Side-chain changes in a nanobody designed against a Trametes cubensis protein

A glutamate on a helix of the target, a cyanovirin-N domain-containing protein from Trametes cubensis, offered a negative charge beside a stretch of threonine and aliphatic side chains. The binder was a 113-residue nanobody (VHH). All structures and binding effects described here were model predictions, and experiments might show otherwise.

Target sequence: MALVISLRVTASPGNAATCYHASKCSYCETVLSMGSASQWFCGNGYWQRSASFPWGYGHITLDGSFNAELDCVTAFTAIIEQCYGNQDGGINTYSDNGHNARLDVNFCNCE

Starting binder sequence: DVQLQASGGGSVQAGGSLRLSCVASQNIFSIVFMGWYRQVPGSQRERVALILGNYLIYAGSVEGRFTISRDNAKNSIYLQMNNLKPEDSAVYYCRAFADGSYWGQGTQVTVSS

Residues were numbered sequentially along each chain, without an antibody numbering scheme. In the starting model, binder framework residues Tyr37 and Arg47 met that glutamate, target Glu81, through a hydrogen bond and a salt bridge, respectively. Each round altered the parent sequence, meaning the best design up to that point, and was compared with it.

Round 1. For V32P+Y55Q, the prediction was that binding fell sharply. In the parent, binder Val32 in CDR1 rested on target Leu32, while Tyr55 in CDR2 lay against target Leu7, Gln39, Glu69 and Val73 and hydrogen-bonded to Glu69. The variant could not be placed reliably on the target. Proline restricts the backbone and glutamine lacks an aromatic face, so either could have been responsible. Neither was kept.

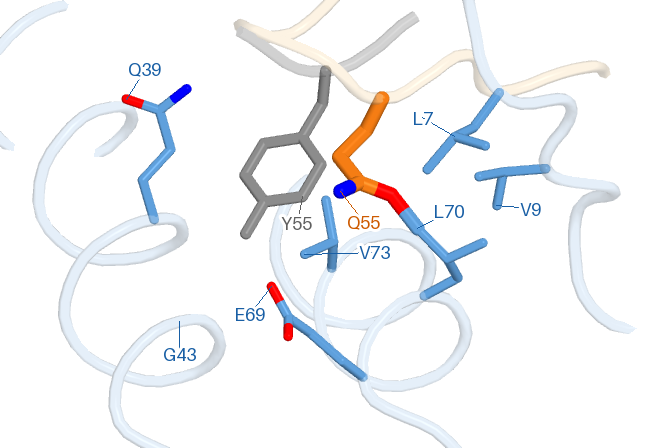
Y55Q is shown with target residues including Gln39, Glu69 and Val73, with the old side chain in gray, the new one in orange and the target in blue. In every panel, a dashed line is a polar contact in that particular model; only those that persist from model to model count as bonds in the text.

Round 2. The predicted interface for V32A was far better than that of the parent sequence. Binder Val32 had contacted only target Leu32, whereas Ala32 sat against both Val31 and Leu32, although binder Phe97 lost its contact with Val31. The smaller side chain probably let CDR1 settle closer to this hydrophobic part of the helix. V32A was carried forward.

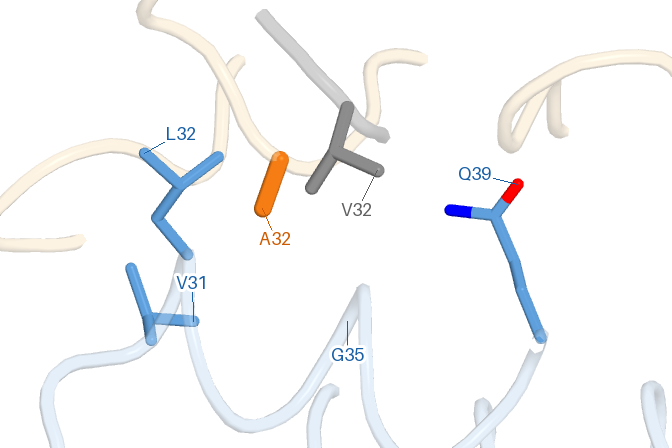
V32A is shown with target Val31, Leu32, Gly35 and Gln39.

Round 3. After N54K, the binder showed a gain in predicted affinity over the parent sequence. Binder Asn54, in CDR2, had no consistent target contact in this parent, and Lys54 only grazed target Gln39 and Glu69. A positive charge near Glu69 may have been favorable, but such faint contacts did not establish a cause. N54K joined V32A in the parent.

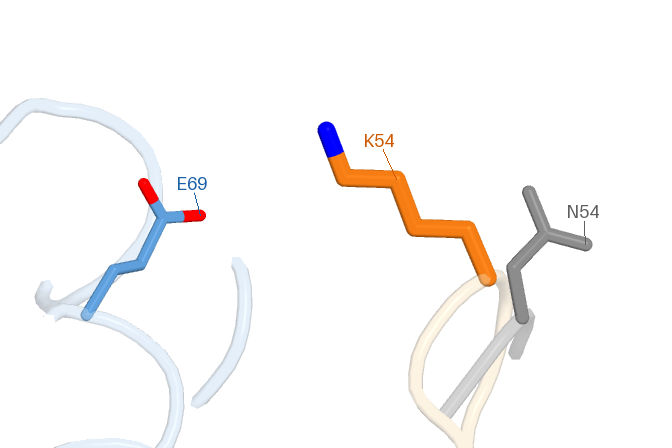
N54K is shown with target Glu69.

Round 4. The A32V variant was predicted to bind the target much worse. Restoring valine to the binder replaced alanine's packing against target Val31 and Leu32 with a marginal contact to Leu32, and the binder shifted on the target. Together with round 2, this suggested that a β-branched side chain was too bulky here. Ala32 was retained.

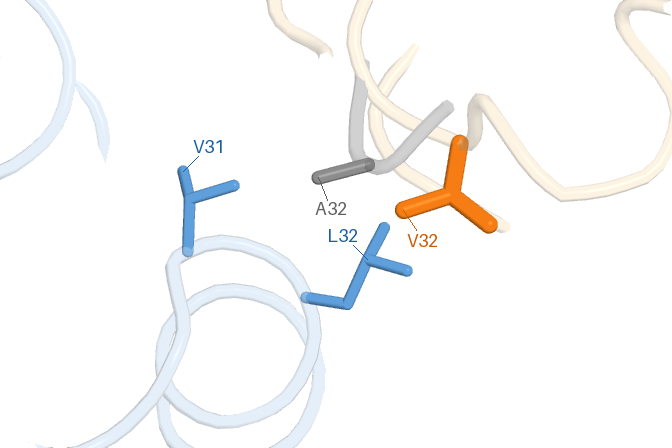
A32V is shown with target Val31 and Leu32.

Round 5. Binding was modelled for L52R+R95Y, which impaired it severely. Binder Leu52 in CDR2 had rested on target Gly35, Gln39 and Thr77, and Arg95 in CDR3 had been just within reach of Glu81. No dependable binding arrangement emerged for the variant. A long, charged side chain may have fitted poorly against the uncharged surface around Gly35, but the loss of charge near Glu81 could also have mattered. Both changes were discarded.

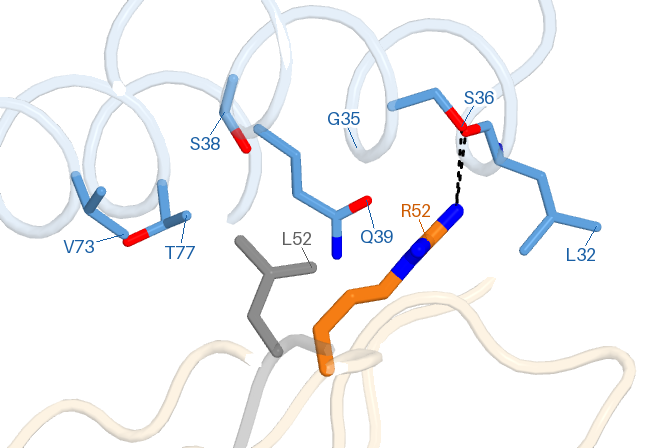
L52R is shown with target residues including Gly35, Gln39 and Thr77.

Round 6. Once L52S+Y55V was introduced, the computed interaction with the target weakened greatly. Binder Leu52 had covered target Gly35, Gln39 and Thr77, while Tyr55 now spanned Gln39, Glu69, Leu70 and Val73 and kept its hydrogen bond to Glu69. The variant's position was uncertain. Shortening both side chains presumably removed much of the CDR2 contact surface, though their effects could not be separated. The parent was unchanged.

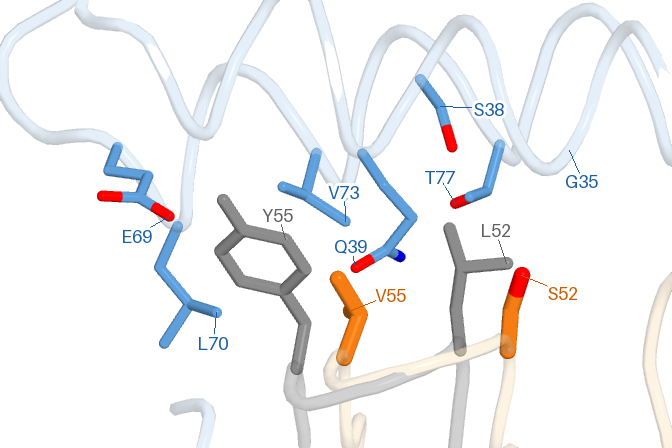
L52S+Y55V is shown with target residues including Gly35, Gln39, Glu69, Val73 and Thr77.

Round 7. For L52I+L56P, the prediction was that binding rose. Binder Ile52 met the same target residues as leucine had (Gly35, Gln39 and Thr77), and Pro56, like Leu56, only brushed Leu70. The contacts therefore did not explain the gain. Isoleucine may have fitted more closely, or proline may have stiffened CDR2, but neither was tested alone. Both were carried forward alongside V32A and N54K.

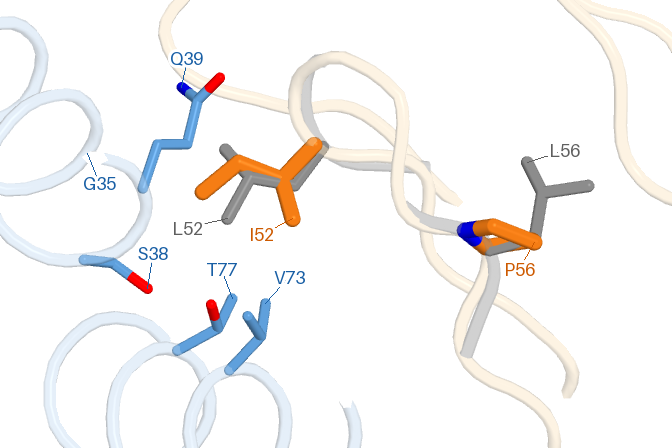
L52I+L56P is shown with target residues including Gly35, Gln39 and Thr77.

Round 8. The predicted interface for F33S was far worse than that of the parent sequence. The ring of binder Phe33, in CDR1, had lain across target Thr77, Ile80 and Glu81, and with serine the binder had no well-defined placement. A small polar group probably could not replace this broad nonpolar contact. Phe33 was retained.

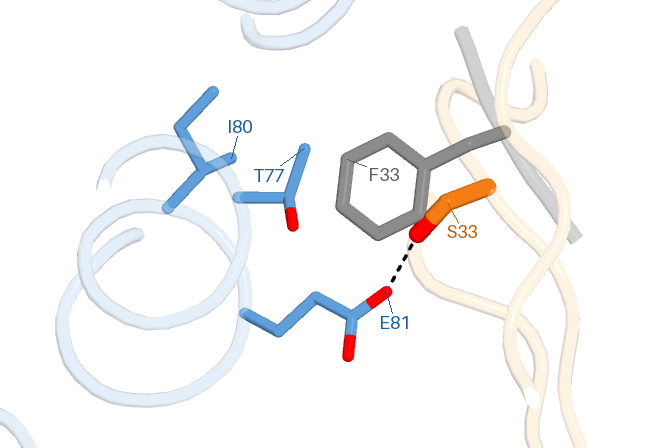
F33S is shown with target Thr77, Ile80 and Glu81.

Round 9. After Y55I, the binder showed a large loss in predicted affinity. Binder Tyr55 had both packed against target Gln39, Glu69, Leu70 and Val73 and hydrogen-bonded to Glu69, whereas the isoleucine variant gave no reliable complex. Because this change was made alone, it indicated that hydrophobicity was insufficient without tyrosine's flat ring, its hydroxyl, or both. The change was dropped.

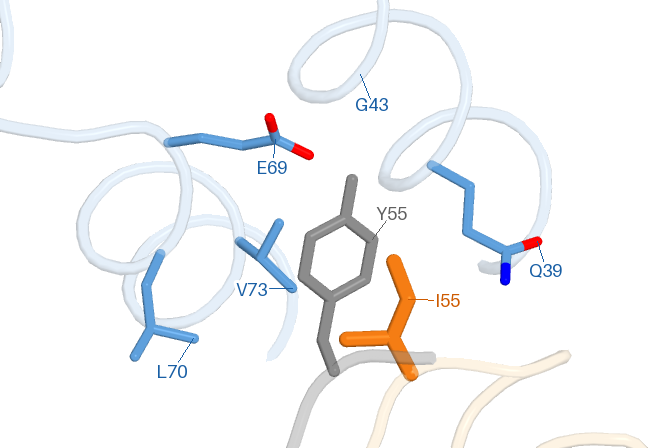
Y55I is shown with target residues including Gln39, Glu69, Leu70 and Val73.

Round 10. The I57W variant was predicted to bind the target much more weakly. Binder Ile57, in CDR2, had fitted against target Val73, Thr74 and Thr77, but the tryptophan variant could not be positioned with confidence. The rigid indole was probably too large for a spot so close to the helix. Ile57 was kept.

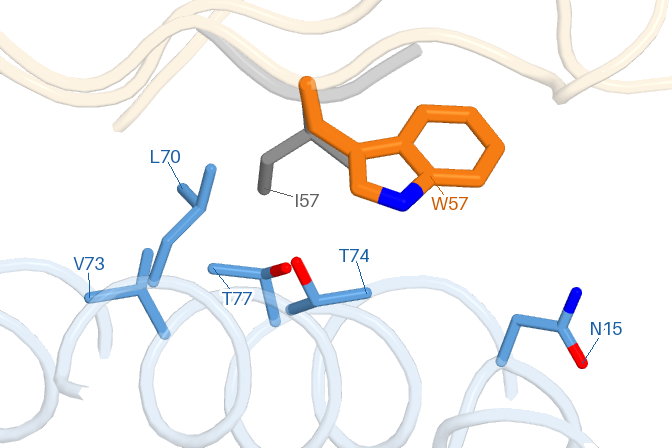
I57W is shown with target residues including Val73, Thr74 and Thr77.

Round 11. Binding was modelled for F33S+F97R, which reduced it substantially. Binder Phe33 had covered target Thr77, Ile80 and Glu81, and Phe97 in CDR3 had also leaned on Glu81. Arginine could in principle pair with that glutamate, but no credible complex was obtained. Since F33S alone had caused a large predicted loss, the round showed only that F97R did not rescue it. Neither change was adopted.

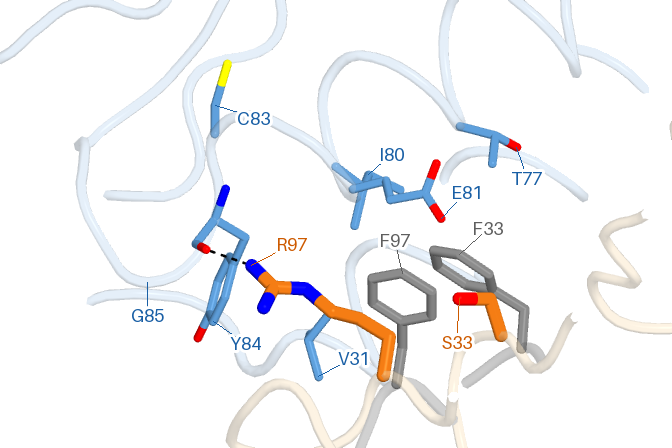
F33S+F97R is shown with target residues including Val31, Thr77, Ile80 and Glu81.

Round 12. Once F29Y was introduced, the computed interaction with the target remained about the same. Binder residue 29, in CDR1, made only glancing contact with target Leu32 as either phenylalanine or tyrosine. The added hydroxyl apparently found no partner at this edge of the interface. The parent kept Phe29.

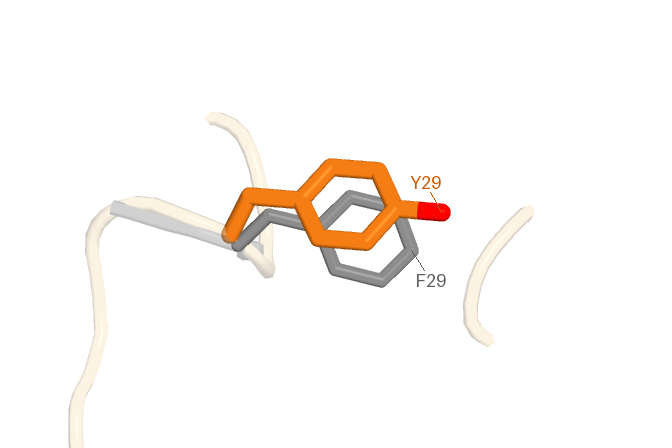
F29Y is shown with no target residue close enough to be drawn.

Round 13. For L50R, the prediction was that binding dropped steeply. Binder Leu50, in CDR2, had only skimmed target Thr77 and Glu81. Arg50 hydrogen-bonded to the Thr74 backbone and to Thr77, packed against Thr77 and formed a salt bridge with Glu81, as did binder Arg95. However, binder Phe33 and Ile57 lost their packing against Thr77, and Tyr37 lost its packing against Glu81. The new polar bonds apparently did not repay the displaced packing and the cost of burying a charge. Leu50 was retained.

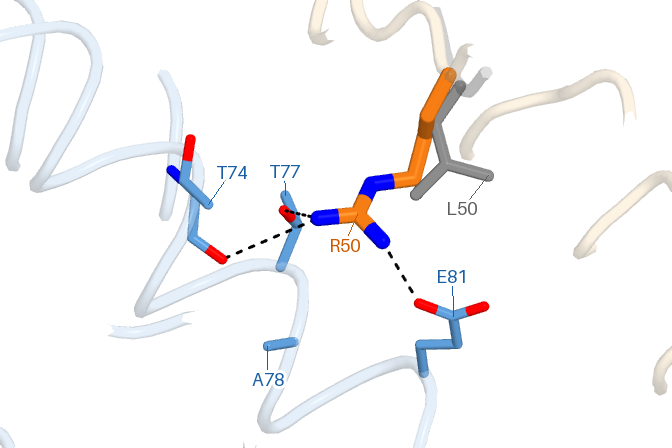
L50R is shown with target Thr74, Thr77, Ala78 and Glu81.

Round 14. The predicted interface for Y55R+I57L was much poorer than that of the parent sequence. Binder Tyr55 and Ile57 had together covered the target helix from Glu69 to Thr77, and the variant had no reliable placement. Any attraction between arginine and target Glu69 seemingly fell short of making up for the changes. Loss of tyrosine was a plausible cause, given round 9, but the effect of I57L remained unresolved. Both were discarded.

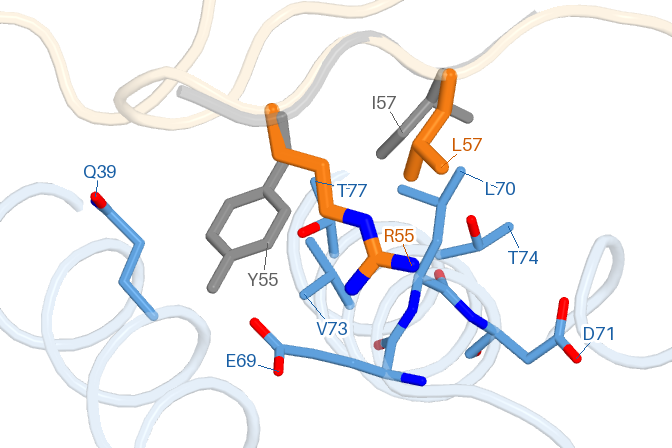
Y55R+I57L is shown laid onto the parent's pose, with target residues including Glu69, Val73, Thr74 and Thr77.

Round 15. After I31M+I52T, the binder showed a large loss in predicted affinity. Binder residue 31, in CDR1, stayed marginal to target Leu32, while Thr52 exchanged isoleucine's packing against Gly35, Gln39 and Thr77 for light contacts with Gln39, Val73 and Thr77. Binder Lys54 gained a backbone hydrogen bond to Gln39 and a salt bridge to Glu69, and Phe97 reached Val31, but Tyr55 lost Gln39. Looser packing at position 52 was the likelier cause, although it was not isolated. Neither change was kept.

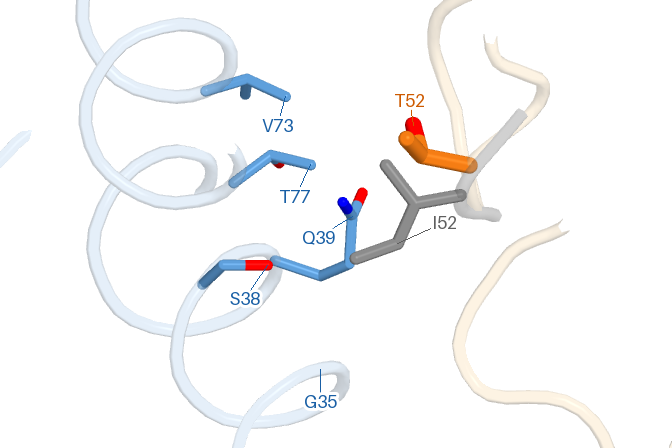
I52T is shown with target residues including Gly35, Gln39, Val73 and Thr77.

Round 16. The Y55L variant was predicted to bind the target far worse. Without the contacts of binder Tyr55 to target Gln39, Glu69, Leu70 and Val73, including the Glu69 hydrogen bond, the model found no convincing complex. As with isoleucine, an aliphatic side chain appeared unable to serve this mixed polar and nonpolar patch. Tyr55 was retained.

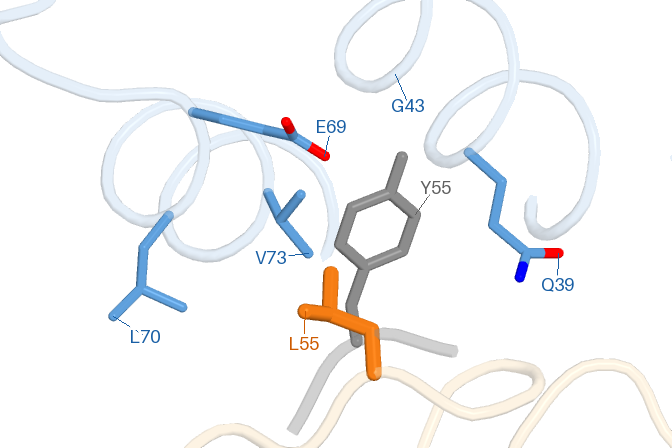
Y55L is shown with target residues including Gln39, Glu69, Leu70 and Val73.

The best design overall was that of round 7, carrying V32A+L52I+N54K+L56P. It was predicted to bind far better than the starting design, and its interface was modelled with confidence.

Final binder sequence: DVQLQASGGGSVQAGGSLRLSCVASQNIFSIAFMGWYRQVPGSQRERVALIIGKYPIYAGSVEGRFTISRDNAKNSIYLQMNNLKPEDSAVYYCRAFADGSYWGQGTQVTVSS

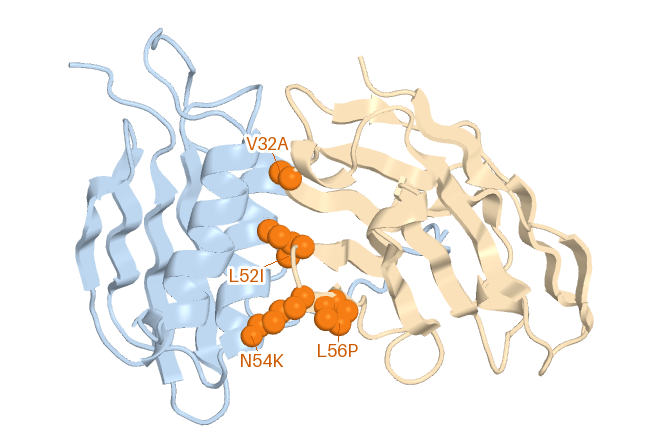
The final complex is shown with the target in pale blue, the binder in pale orange and the side chains that differ from the start as orange spheres.

Overall, the predictions favored close packing against the target's helices. On the binder, they favored a small alanine at position 32 against target Val31 and Leu32, phenylalanine at 33 over Thr77 and Ile80, and tyrosine at 55 to cover Leu70 and Val73 while hydrogen-bonding to Glu69. Medium-sized aliphatic side chains suited position 52, against Gly35 and Gln39, and position 57, against Val73, Thr74 and Thr77. Target Glu81 was engaged by binder Tyr37, Arg47 and Phe97, with Arg47 also hydrogen-bonding to target Asn15. Lysine was preferred to asparagine at 54, and Pro56 was favored only as tested, together with Ile52. The predictions argued against valine at 32, serine at 33, aliphatic replacements at 55, tryptophan at 57 and, less certainly, polar residues at 52. They also disfavored arginine at 50, where added hydrogen bonds and salt bridges came at the expense of existing packing.